The starting design is a 65-residue, three-helix minibinder modelled against a putative ArsR-family transcriptional regulator from Clostridiaceae.

Target: MKIVDIFKALADENRIKIIKMLACCDMCVCDICGNLNLSQPAVSHHLKILSDSGLLNTTRKGKWIYYSLNRETFNSLQNEIDILLTKPAECPYKKYDCECSGIFYDVVE

Starting binder: NNSSAAESAKFKRTYKRVERMLRKSGRDEELEAFKKEVDEMKSPEAKLIIAQLWLIGVIIDLLNQ

Computed backbone of the complex, before any changes:
């Protein structure tokens, strides 16, 4: 699953609203439609986009499909973001000794 | 499950990061909206999702600059 596909799925105000609703509780399409000013086909389209990106789980209960958030996907996405925002332990561009890291390899590794 | 302590720590780190990024960007009205949305969620799991959504949104904004 690619991070860019997740970002594309999140780039819509209605899809963000759906995720916030599902953060509160699991819902079927009817529950979601009742809280959005959208047709049921439009909501179903958004749910498909979110599900295909791995952001949602589905559970069938009789004739109803209930949606829940895939928390592991959100945690994995955050972990990738945390890596991007963290200074790397080893930088290939830092070839010179400086006063602040004279024994860098012995301390950091 | 027994991972609630780890999730609470993740929430606190995520919350603080979003707060800092919004404050440093001068986005004080969004910072207040963020705090309000988190406070309105009743479960720690829902609070974490909200904080993660805000983090993602701020990162997307930075990438579009």

The binder's third helix lays I49, L53, L55, I56 and I59 across a largely hydrophobic surface that includes the target's I19, A23, F74, L77 and I81. Around it, the binder's E7, R17 and E37 form salt bridges with the target's R71, D82 and K20, respectively. Every structure and binding outcome here is computed, and none has been measured.

## Round 1: A46H and Q52E

With A46H and Q52E, predicted affinity takes a large loss. In the starting design, A46 sits against the target's A23, while Q52 touches F74 and hydrogen-bonds to N75 and Q78. The variant has no reliable modelled placement, so crowding at 46 and a poorly accommodated charge at 52 are only possible explanations.

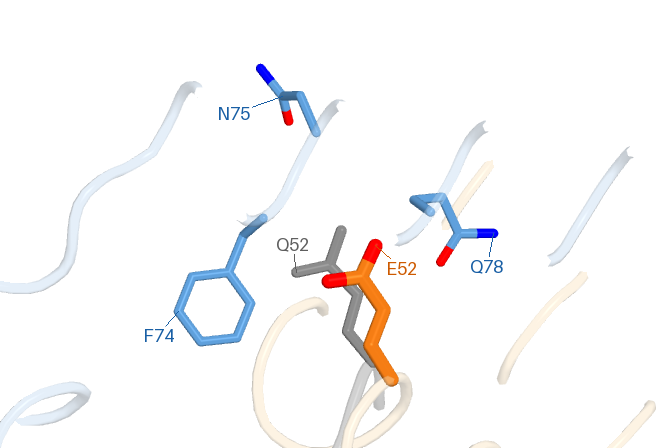
Q52E beside the target's F74, N75 and Q78, with the old side chain gray, the new one orange and target residues blue. Here and below, any dashes link polar atoms that lie close in one sampled model; some don't hold up in repeat predictions, and the text doesn't count them.

## Round 2: E7L and I59H

The E7L and I59H variant is predicted to associate less readily than the current lead. Leucine gives up the salt bridge to the target's R71. At 59, isoleucine rested against the target's I81 and L85, whereas the more polar histidine only grazes L85. Either loss could be responsible.

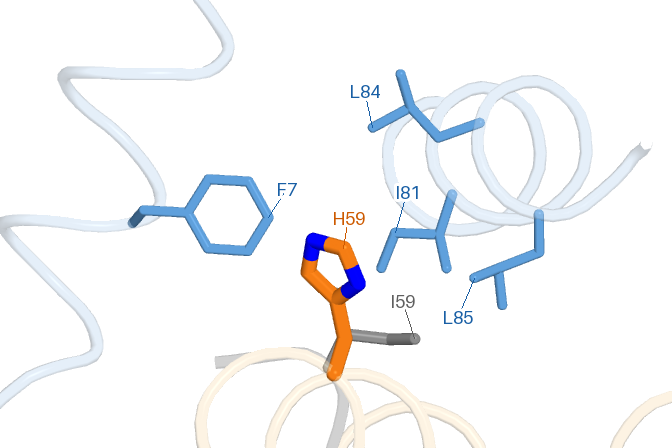
I59H near the target's F7, I81, L84 and L85.

## Round 3: E37F

E37F makes the binder's predicted hold much looser. The mutation removes helix 2's salt bridge to the target's K20, and the variant cannot be placed with confidence. As a lone change, it suggests that this charge pairing matters, though the ring's bulk may also hurt.

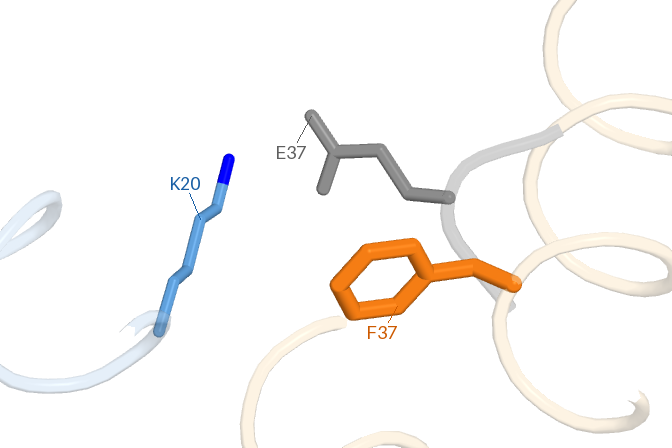
E37F and the target's K20.

## Round 4: T14N and R17W

Carrying T14N and R17W, the binder forms a predicted interaction that roughly matches the current lead's. Asparagine keeps threonine's hydrogen bond to the target's Q78. Tryptophan loses the salt bridge to D82 but still leans on L85. The binder shifts, and new contacts, including one from its E45 to the target's R71, may compensate. The starting design remains the lead.

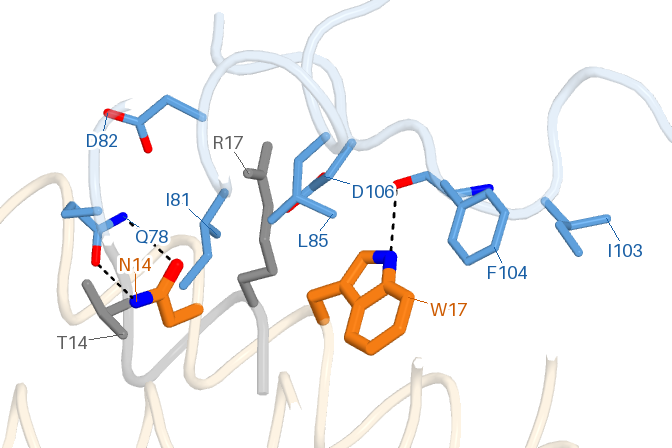
T14N and R17W, with target residues including Q78, D82 and L85.

## Round 5: S3E and T14N

With S3E and T14N, predicted binding improves. Serine made no lasting contact, but glutamate forms a salt bridge with the target's R71. N14 again hydrogen-bonds to Q78, and the binder's R13 now pairs with the target's D82. The added charge pairs plausibly help, although neither mutation is tested alone. Both carry forward.

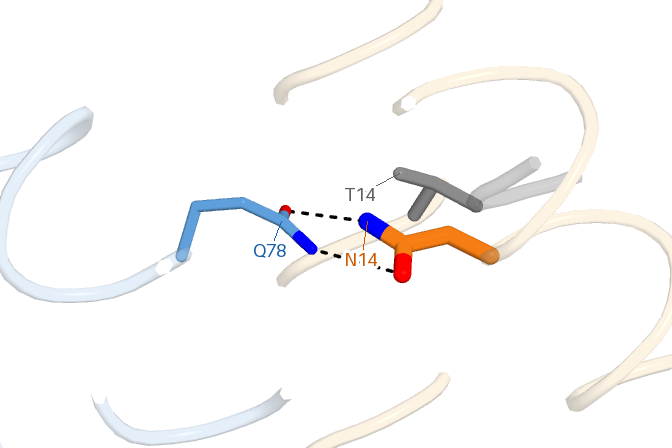
T14N beside the target's Q78.

## Round 6: R17E

In silico, the R17E variant's affinity declines sharply. Arginine paired with the target's D82 and touched L85, and glutamate does neither. The binder's R20 and M21 also lose contact with the target's C-terminal end. Since tryptophan was tolerated here in round 4, the likely trouble goes beyond a missing salt bridge: glutamate faces a like charge and offers little nonpolar surface.

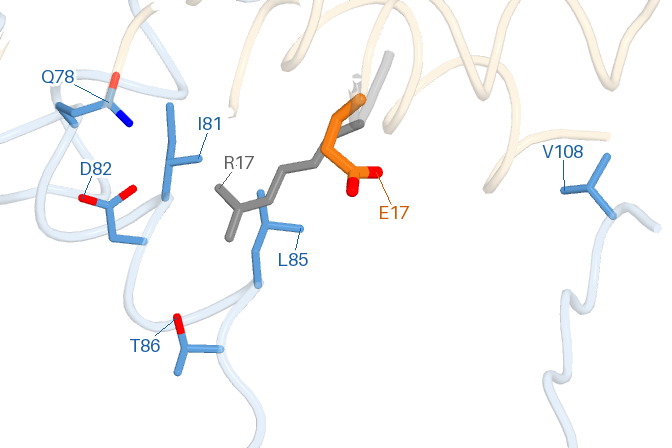
R17E, with target residues including D82, L85 and V108.

## Round 7: Q52H and I59E

Q52H with I59E brings a large loss in predicted affinity. In the current lead, Q52 hydrogen-bonds to the target's Q78 and F74 backbone, and I59 nestles against L84 and L85. No trustworthy complex emerges for the variant. A charge among those leucines would probably be costly, but histidine may share the blame.

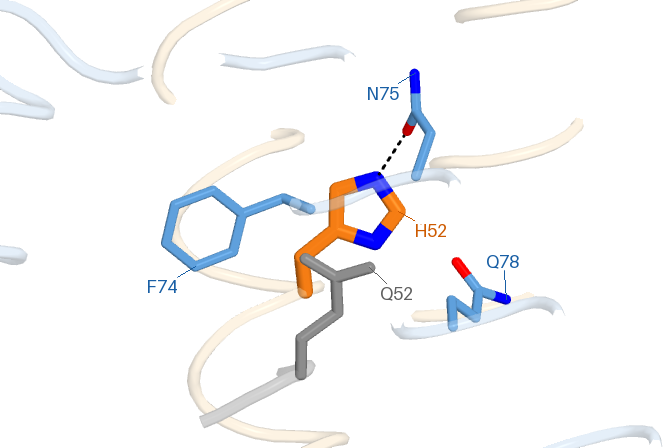
Q52H near the target's F74, N75 and Q78.

## Round 8: M41Y

The M41Y variant is predicted to associate more readily than the current lead. From the loop before helix 3, methionine touched the target's C24. Tyrosine keeps that contact and adds a hydrogen bond to the backbone of K20. A ring with a polar tip seems well suited to this spot, and this lone mutation joins the lead.

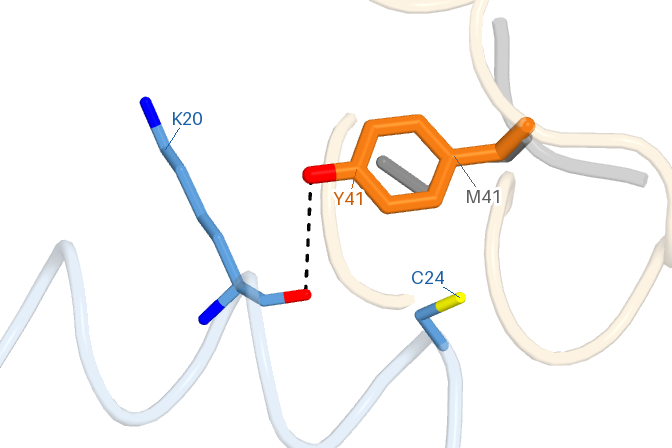
M41Y beside the target's K20 and C24.

## Round 9: E3K and L53Y

Together, E3K and L53Y greatly loosen the predicted hold. Lysine loses the salt bridge to the target's R71 and brings a like charge. Leucine touched the target's I16, I19 and K20, but tyrosine misses I19, and the binder's nearby I49 and I50 lose contacts too. The ring may be too large, though its effect cannot be separated from the charge reversal.

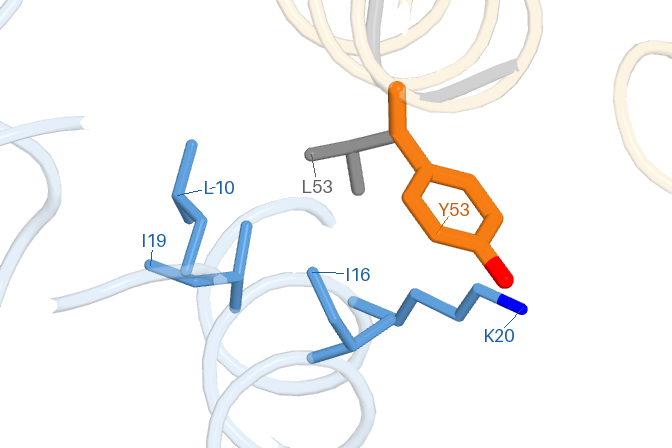
L53Y among the target's L10, I16, I19 and K20.

## Round 10: M21I

Carrying M21I, the binder is expected to interact about as strongly as the current lead. Both side chains rest against the target's V108, so one medium-sized hydrophobic residue apparently stands in for another. The lead keeps methionine.

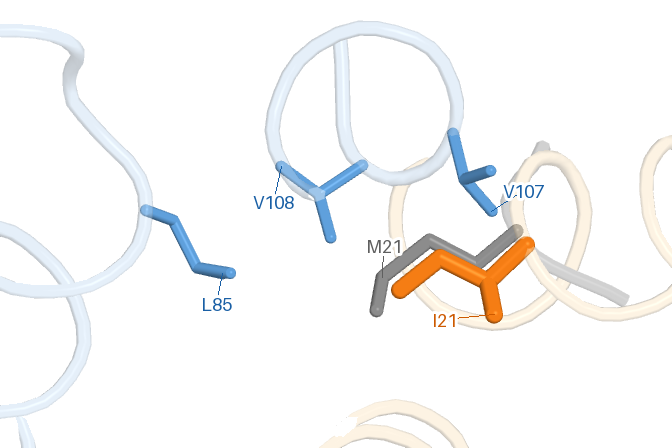
M21I near the target's L85, V107 and V108.

## Round 11: R20H and M21F

With R20H and M21F, predicted binding is impaired. The original residues touched the target's E109 and V108, respectively, while both replacements settle against V107. The binder's K24 also loses its contacts with V107 and E109. Together, the two rings seem to disturb the fit along the target's tail.

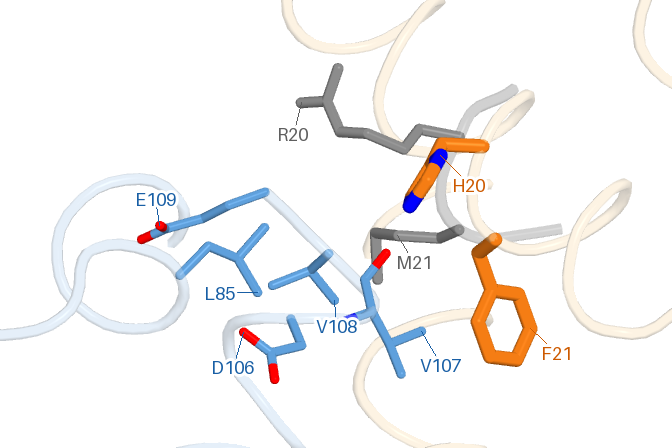
R20H and M21F, with target residues including V107, V108 and E109.

## Round 12: A46G and Q52L

In silico, A46G with Q52L improves affinity over the current lead. Leucine trades glutamine's hydrogen bonds for contact with the target's L77, Q78 and I81, extending helix 3's hydrophobic face. Glycine only brushes the target's A23, which the binder's Y41 now reaches, perhaps using the freed space. Both mutations are kept, and the credit belongs to the pair.

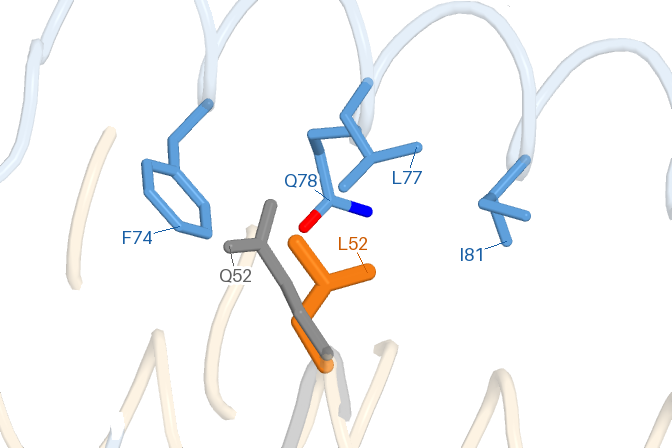
Q52L among the target's F74, L77, Q78 and I81.

## Round 13: E29K

E29K leaves predicted affinity roughly at parity. Neither side chain at this helix 2 position engages the target, which probably explains why reversing the charge matters so little. The lead is unchanged.

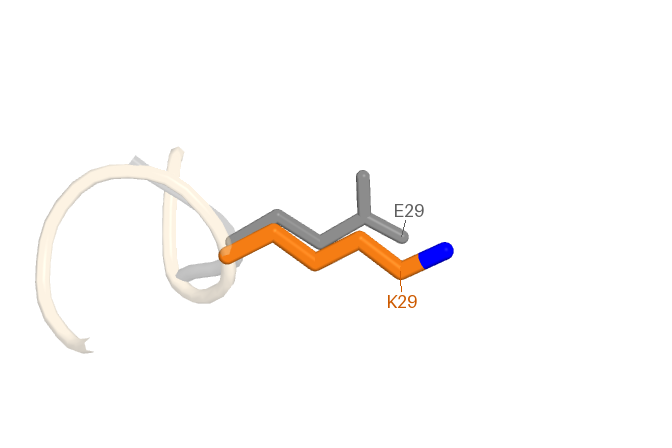
E29K, with no target residue close enough to draw.

## Round 14: K10L

The K10L variant is predicted to associate about as readily as the current lead, and is not kept. Lysine and leucine both lie against the target's Q78, suggesting that this contact relies on the side chain's carbons more than its charge.

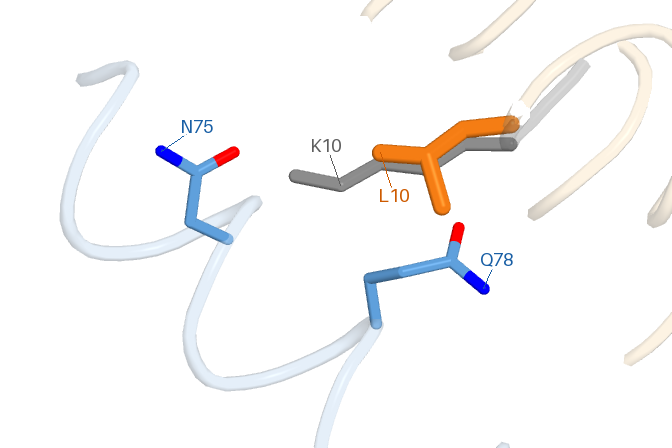
K10L near the target's N75 and Q78.

## Round 15: Y41R

Y41R loosens the binder's predicted hold. Tyrosine covered the target's K20, A23 and C24 and hydrogen-bonded to the K20 backbone. Arginine merely skims K20. It probably suffers both from lacking a broad ring and from bringing positive charge near a lysine.

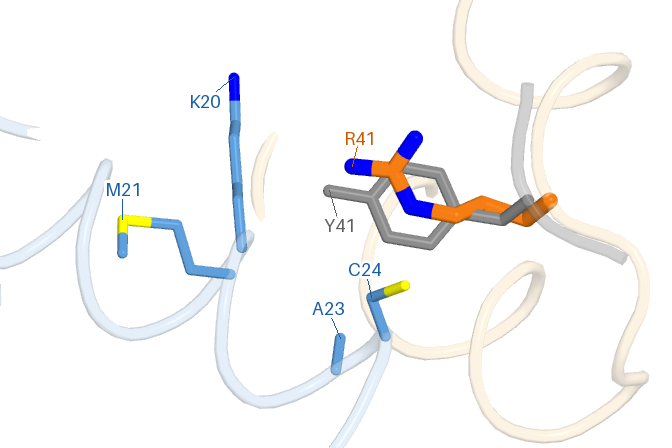
Y41R beside the target's K20, M21, A23 and C24.

## Round 16: M21I

Tried on the updated lead, M21I again gives a predicted interaction of about equal strength. Isoleucine preserves the contact with the target's V108, and a lost contact between the binder's I59 and the target's L84 has no evident cost. Methionine stays.

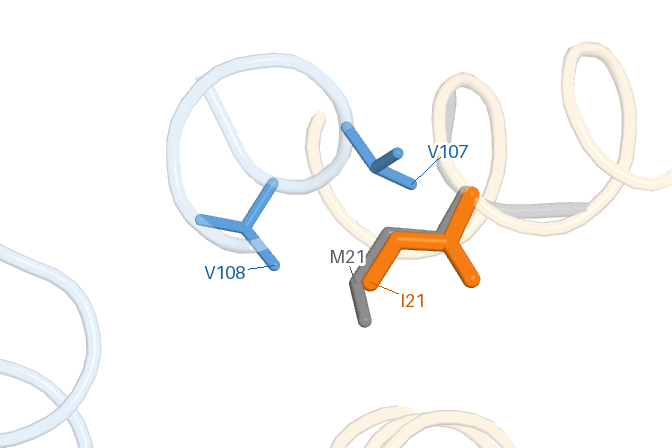
M21I near the target's V107 and V108.

## Round 17: D61A and L62Y

With D61A and L62Y, predicted binding is essentially unchanged. Position 61 makes no regular contact with the target in either form. Leucine at 62 touched the target's F104 and V107, while tyrosine keeps only F104, so this end of helix 3 seems to allow some variation. Neither mutation is kept.

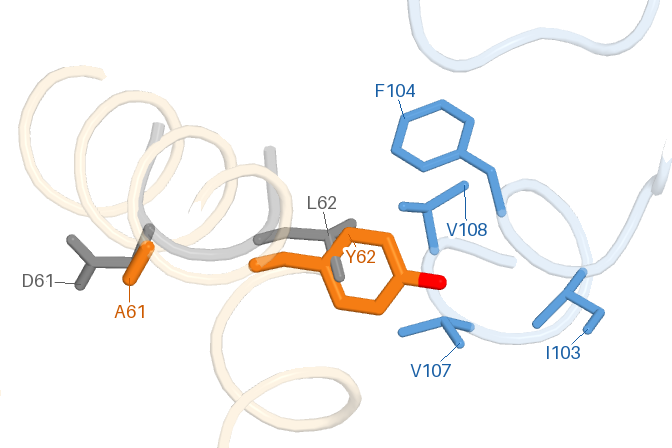
D61A and L62Y, with the target's I103, F104, V107 and V108.

## Round 18: G46Y and I49E

In silico, G46Y with I49E sends affinity far below the current lead's. Tyrosine gains contacts with the target's A23 and C24, including a backbone hydrogen bond. However, I49 sat snugly against the target's A23, L69 and F74, and glutamate hardly reaches the first two. A charge in this hydrophobic patch is the likely problem, though tyrosine may also crowd the binder's Y41, which loses some contact with the target's K20.

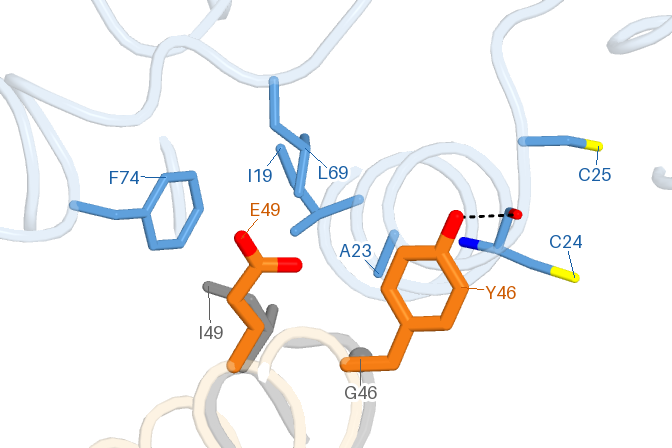
G46Y and I49E, with target residues including A23, C24, L69 and F74.

## The final design

The best design is the lead from round 12, carrying S3E, T14N, M41Y, A46G and Q52L. Its interface is modelled with confidence, and it is predicted to bind far better than the starting design.

Final binder: NNESAAESAKFKRNYKRVERMLRKSGRDEELEAFKKEVDEYKSPEGKLIIALLWLIGVIIDLLNQ

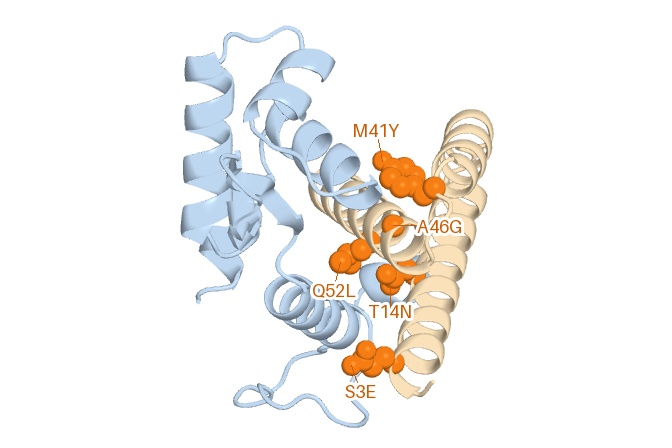
The final complex, with the target pale blue, the binder pale orange and side chains that differ from the start as orange spheres.

## What this target wants

The predictions favor a continuous hydrophobic face on the binder's third helix. Aliphatic side chains at 49, 52, 53, 55, 56 and 59 cover the target's surface from I19 and A23 through F74, L77 and I81 to L85. Beside them, the models prefer tyrosine at binder position 41 to methionine or arginine, and appear to want a small residue at 46.

Around that core, they favor complementary charges: glutamate at binder position 37 for the target's K20, acidic residues near R71, and arginines at 13 and 17 facing D82. The binder's N14 supplies a hydrogen bond to the target's Q78, while R20, M21 and K24 engage the target's tail. Binder positions 10, 21, 29, 61 and 62 show some latitude.

The clearest changes to avoid, each tested alone, are glutamate at 17, phenylalanine at 37 and arginine at 41. The predictions also argue against glutamate at 49, 52 or 59, histidine at 52 or 59, and rings at 46 or 53, though that evidence comes only from paired mutations.